# A minibinder on the strands and loop of GrlR

The binder covers a patch of β-strands and an adjoining loop on GrlR, a negative regulator from Enterobacterales. This surface mixes nonpolar side chains and small glycines with charged groups. Every structure here is modelled, and every change in binding is judged by computation rather than by experiment.

Target sequence: MKDGIYRVTFDSNQNDYGFGIVTVRNGSINGGDHTCYYQGVFVGDKVDLRVVTYNKNNTSVFGDLDKFNLDLSFREMPGGAVFDGCVSGRSDLKLKGSMHFLDDAV

Starting binder sequence: SRTISDFLRDQGVDFFSLEKPDGTWQVISVRDQAEISPVILSEDGSDSANVRITFLKNDKPFTVTGFATRNDDGTFDLDDVDMEEE

Folding the sequences together gives this model.
């Protein structure tokens, strides 16, 4: 995955969607949105992404879950990547999305 | 003719990459049709453009070219479609 700043979009199978910003650097991915922040490390094309709600006025795309991990698989495409997966231990809570490269990080 | 969204839905695709006039690419969700216009109609306010689209279908990359025309509701009809696996 190319280092840089990405816009992310994502849909849950709970009929919710969101968007945020992440930075990819040296095999790590970190970022957030208006509700949550995210942290993870690429192992090949996979990430175990830690997600934590920091804004108590909002809920995540999975409702009551304030803190959870996502088991994500990434596939690169021109201009970014797509990803899909589920909440760790909850294969019924699915998420898919994309990353669009915006710019280099400083 | 089909819209870009209907074409991609018929392929079972949720996300695609769209080539910008400067030769870079933007990844877009099929649900976010409003994102297409600023990518392809940047220079002269025209309602149509040649487009190049890439997506994954069954983990295989495909390239689609065609001629996109904007409708009043902000969707784009896609004509002259040519689709090839890369």
């Amino acid at each position: 995955m190319k280092d840089g700043i990405y816009r992310v979009t994502f849909d849950s199978n709970q009929n919710d969607y969101g968007f945020g910003i992440v930075t990819v650097r040296n095999g790590s991915i970190n970022g957030g949105d208006h509700t949550c922040y995210y942290q993870g490390v690429f192992v090949g094309d996979k990430v175990d992404l830690r997600v934590v709600t920091y804004n108590k006025n909002n809920t995540s795309v999975f409702g009551d879950l304030d803190k959870f991990n996502l088991d994500l698989s990434f596939r690169e495409m021109p201009g970014g990547a797509v990803f899909d997966g589920c909440v760790s231990g909850r294969s019924d809570l699915k998420l898919k999305g994309s990353m669009h490269f915006l710019d280099d990080a400083v | 003719s089909r819209t870009i969204s209907d074409f991609l839905r018929d392929q079972g695709v949720d996300f695609f990459s769209l080539e910008k006039p400067d030769g870079t690419w933007q990844v877009i969700s099929v649900r976010d049709q409003a994102e297409i216009s600023p990518v392809i109609l940047s220079e002269d306010g025209s309602d149509s453009a040649n487009v190049r689209i890439t997506f994954l279908k069954n983990d295989k990359p495909f390239t689609v070219t065609g001629f996109a025309t904007r409708n009043d509701d902000g969707t784009f009809d896609l004509d002259d479609v040519d689709m090839e696996e890369e």

Each mutant is built from the working design, the best so far, and compared with it. Edits always refer to binder residues.

## The second and third strands

The first mutant combines W25->D, V27->E and E35->Q, and predicted affinity falls sharply. Beforehand, W25 rests on target P78, V27 lies against target M77, G79, G80 and H100, and E35 pairs with target R7. The mutant has no reliable pose from which to read new contacts. Putting carboxylates on a largely nonpolar loop is a likely cost, since they must shed water without gaining good partners.

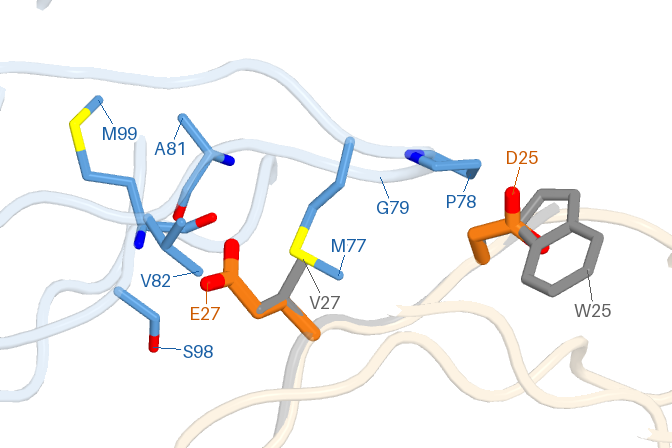
V27->E and W25->D, overlaid on the earlier pose near target M77, P78 and G79, with old side chains gray, new ones orange and target residues blue. The close-ups each come from a single predicted structure, whose polar contacts are dashed; only those that persist from model to model count as bonds in the text.

With R31->K, T54->V and E86->Q, the design ranks better. The loop residue K31 retains arginine's salt bridge to target D11, and Q86 has no lasting contact. On the third strand, V54 meets target P78 as threonine did, but a methyl in place of the hydroxyl plausibly suits the proline ring. Nearby, target M77 trades binder V27 for L56. All three edits enter the working design.

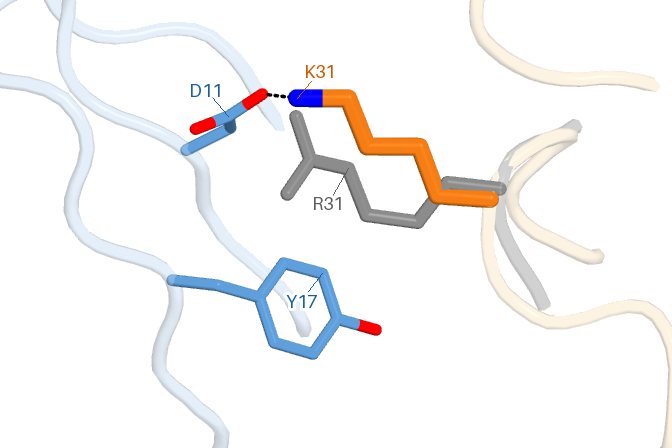
R31->K beside target D11 and Y17.

Pairing R2->L with V54->T gives a design that is inferior by the score. Position 2 stays off the target. T54 still touches target P78, while target M77 switches back from binder L56 to V27. This reversal supports a preference for valine, although the accompanying edit prevents a clean test.

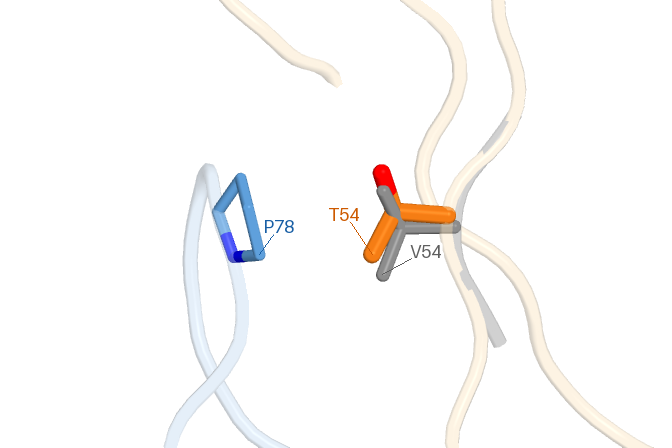
V54->T next to target P78.

## The margins of the interface

L41->N and F55->L leave predicted affinity about level. Position 41, in the second helix, has no regular target partner, and either side chain at 55 only grazes target M77. Little contact is at stake, and the working design stays as it is.

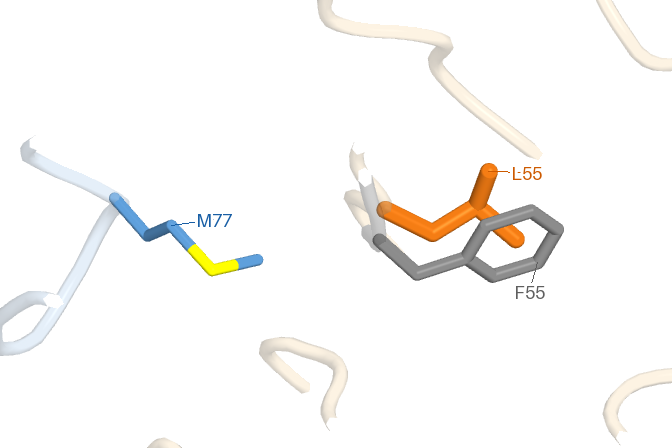
F55->L near target M77.

The mutant carrying D10->S and F62->Y also ranks about the same. These positions, in the first helix and fourth strand, do not engage GrlR before or after, which probably explains the tolerance. Neither edit is kept.

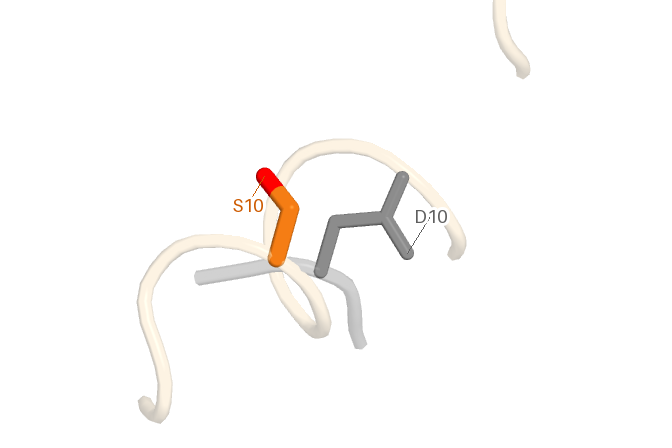
D10->S, with no target residue near enough to show.

S46->P together with D77->N makes no appreciable difference to the score. Proline restricts a loop and asparagine removes a charge from the fifth strand, but both sites remain out of steady contact with the target. The pair is set aside.

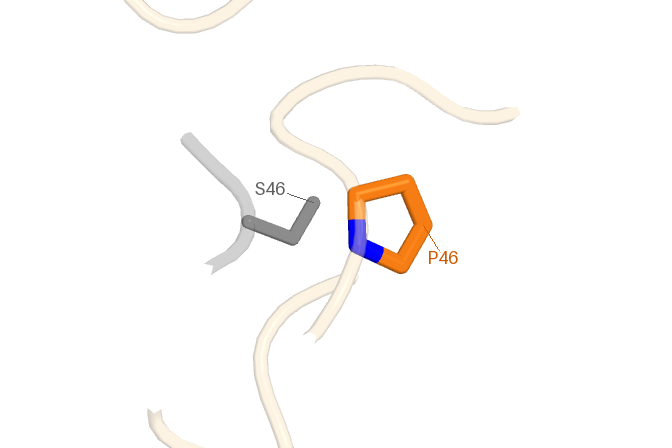
S46->P, with no target residue within drawing range.

## Around target K96 and R75

After D14->E and F15->H, predicted affinity is essentially unchanged. The longer E14 preserves the salt bridge to target K96 but approaches the like charge of target D11. H15 keeps phenylalanine's contacts with target V82, G97 and S98, loses K96, and adds a hydrogen bond to S98. Gains and losses may cancel, and neither edit is adopted.

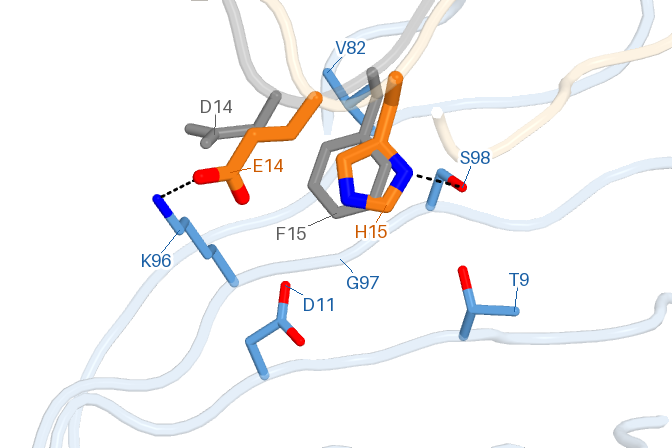
F15->H and D14->E among target D11, V82, K96, G97 and S98.

Combining E35->A, F55->V and L56->A lowers predicted affinity. A35 cannot form the salt bridge to target R7, and V55 remains marginal to target M77. Leucine at 56 lies against target R75 and M77, whereas alanine merely brushes the methionine. The lost nonpolar surface is a plausible cause, though the other edits may contribute.

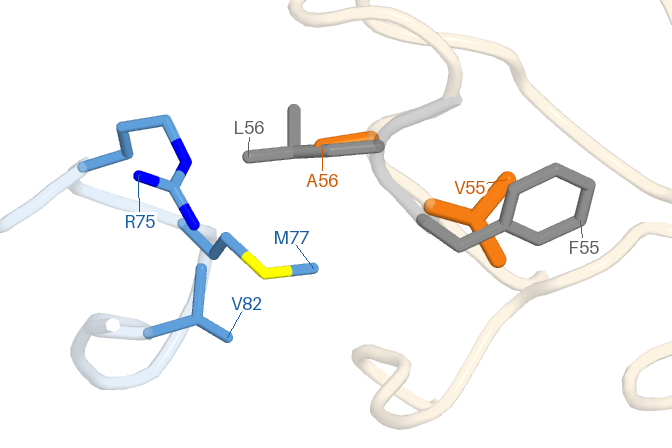
L56->A and F55->V near target R75, M77 and V82.

A mutant with Q11->N, Q26->M and L56->E ranks worse. Binder position 11 remains off the interface, and M26 sits against target H100 as glutamine did. E56 exchanges leucine's packing for a salt bridge to target R75, but binder D59 loses its own bridge to that arginine. The new ion pair thus seems to replace an existing one at the expense of nonpolar contact.

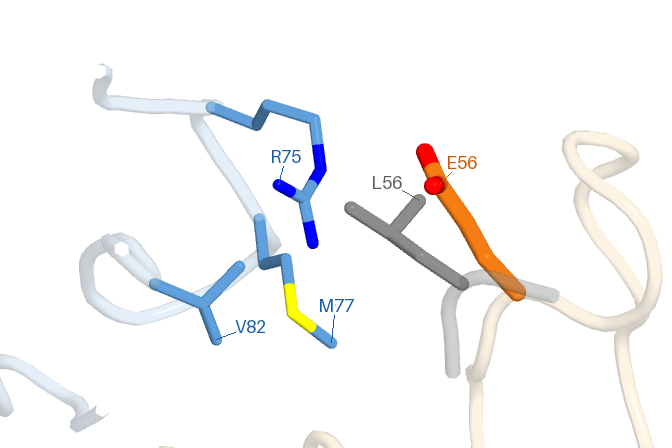
L56->E beside target R75, M77 and V82.

## The first strand and its neighbours

F15->Y with P38->A is superior by the score. Tyrosine keeps the ring against target V82, K96, G97 and S98 and adds a hydrogen bond to target D11. Position 38 makes no persistent contact, but alanine generally fits a helix better than proline does. Either edit could account for the gain, and both join the working design.

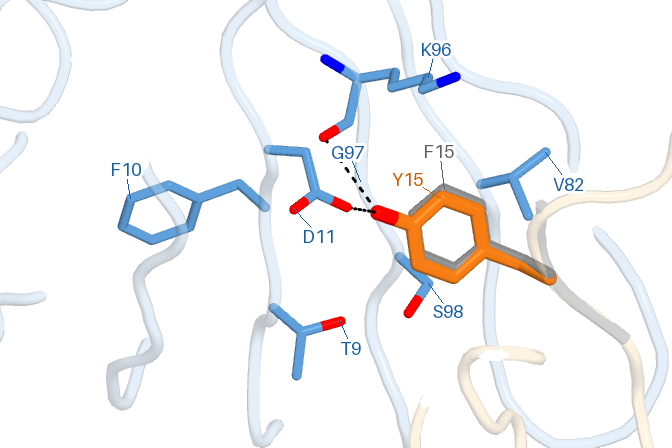
F15->Y among target D11, V82, K96, G97 and S98.

When Y15->Q, V27->P and F55->M are made together, the design ranks far worse. Q15 retains only target V82 and G97, giving up K96, S98 and the bond to D11. P27 loses the contact with target M77 that valine has regained in the working design, and M55 stays peripheral. Removing the flat ring probably hurts, as may proline, which lacks the backbone NH a strand normally uses for hydrogen bonding.

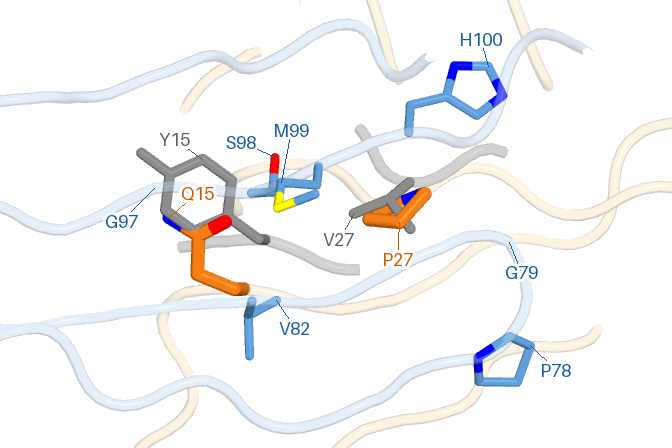
V27->P and Y15->Q near target G79, V82, G97, S98 and H100.

The edits S17->T, F55->Y and L56->D bring a steep fall in predicted affinity. In the working design, S17 nestles against target P78 and hydrogen-bonds to its backbone, F55 skims target M77, and L56 leans on target R75. The mutant cannot be placed with confidence. Threonine's extra methyl may crowd the loop, and aspartate removes leucine's nonpolar surface, but these effects cannot be separated.

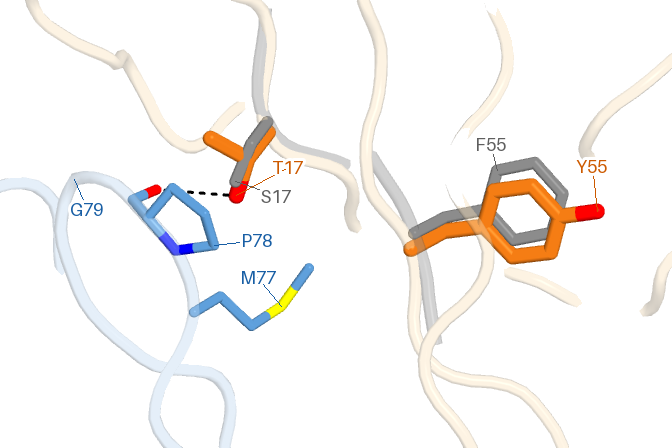
S17->T and F55->Y by target M77, P78 and G79.

Y15->F plus F55->L scores about as well as the working design. F15 gives up the hydrogen bond to target D11 while preserving the ring's packing, and L55 is still at the fringe of target M77. Because F55->L also appears in an earlier neutral mutant, the tyrosine hydroxyl seems to add little. The working design keeps Y15 and F55.

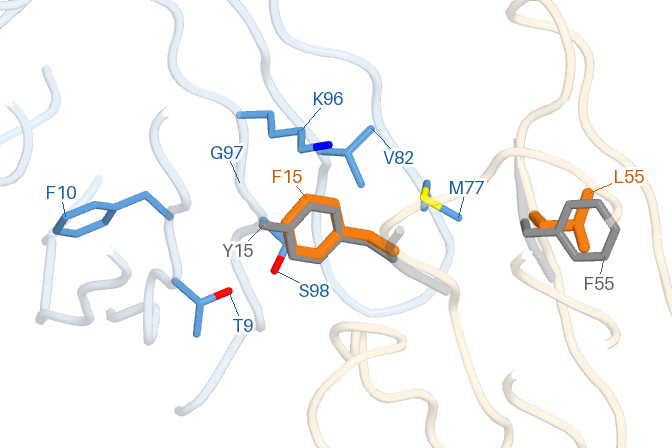
Y15->F and F55->L near target M77, V82, K96, G97 and S98.

## Around target P78

For W25->H with V54->W, predicted affinity drops. Both positions touch target P78 before and after, so the contacts alone do not explain the result. Histidine offers less surface than tryptophan at 25, while tryptophan may be too bulky at 54.

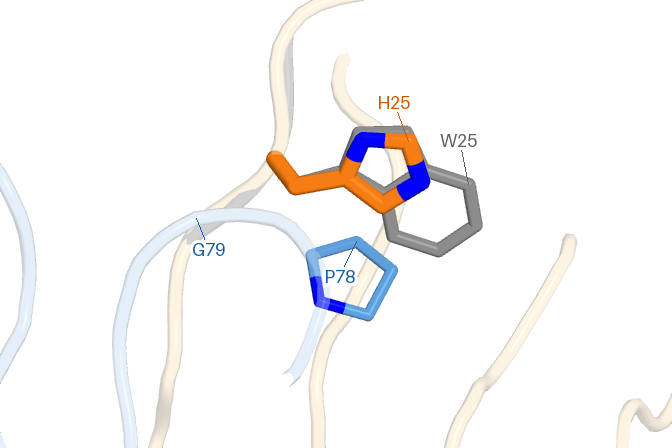
W25->H against target P78 and G79.

D14->N and S17->D make the design far inferior by the score, and no trustworthy pose emerges. Asparagine lacks the charge that D14 uses to pair with target K96. Aspartate at 17 is normally unable to donate serine's hydrogen bond to the target P78 backbone, and could repel a carbonyl oxygen there. Either change might destabilize the complex.

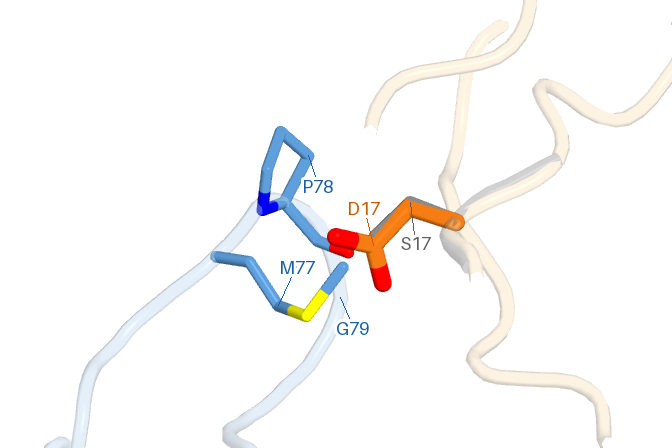
S17->D, overlaid on the earlier pose near target M77, P78 and G79.

## The first strand and second helix

With Y15->F and E35->L, predicted affinity rises. F15 again keeps the ring contacts and drops the bond to target D11. E35 by now only just reaches target R7, and L35 has no stable target contact. Elsewhere, binder Q26 and the V27 backbone gain hydrogen bonds to target H100, while V27 leaves target G80. Since Y15->F brings no gain in its earlier pairing, L35 may be helping indirectly, perhaps through helix stability or a shift in pose. Both edits are kept.

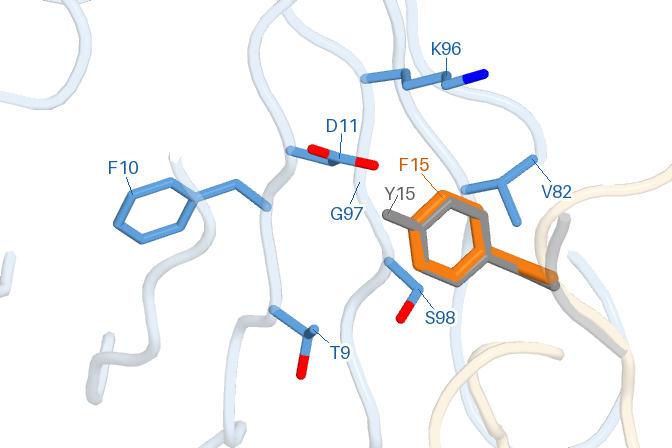
Y15->F among target D11, V82, K96, G97 and S98.

## The resulting complex

This mutant is the best overall. It carries R31->K, E35->L, P38->A, T54->V and E86->Q, ranks far better than the starting design, and has a confidently predicted interface.

Final binder sequence: SRTISDFLRDQGVDFFSLEKPDGTWQVISVKDQALISAVILSEDGSDSANVRIVFLKNDKPFTVTGFATRNDDGTFDLDDVDMEEQ

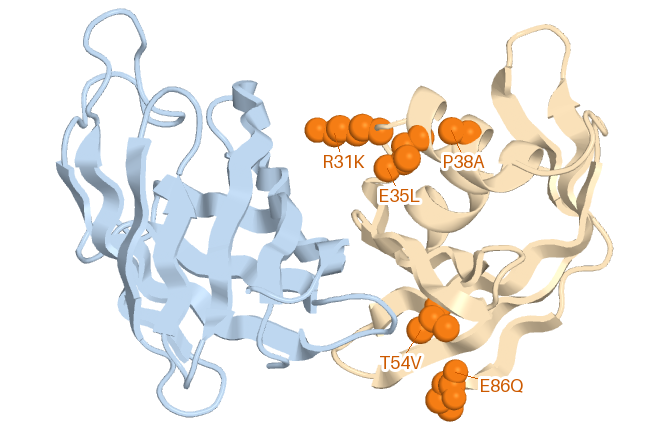
The whole final complex, with GrlR pale blue, the binder pale orange and side chains that differ from the start as orange spheres.

## What the predictions favor on GrlR

Around target P78, the predictions favor a large aromatic at binder position 25, a compact nonpolar residue at 54, and a small hydrogen-bond donor, serine, at 17. Position 15 suits an aromatic ring over target V82, K96, G97 and S98, with no evident need for a hydroxyl. Q26 and V27 supply packing and hydrogen bonds at target H100, and leucine at 56 supplies packing at target R75.

Complementary charges complete the modelled interface: an acid at binder position 14 for target K96, a base at 31 for target D11, and an acid at 59 for target R75. The salt bridge to target R7 appears dispensable, and leucine and alanine at helix positions 35 and 38 accompany gains.

The predictions argue against acids at 17, 25, 27 or 56, proline at 27, loss of the ring at 15, alanine at 56, and extra bulk at 17 or 54. Each of these is tested alongside other edits, so the overall pattern is firmer than any single assignment.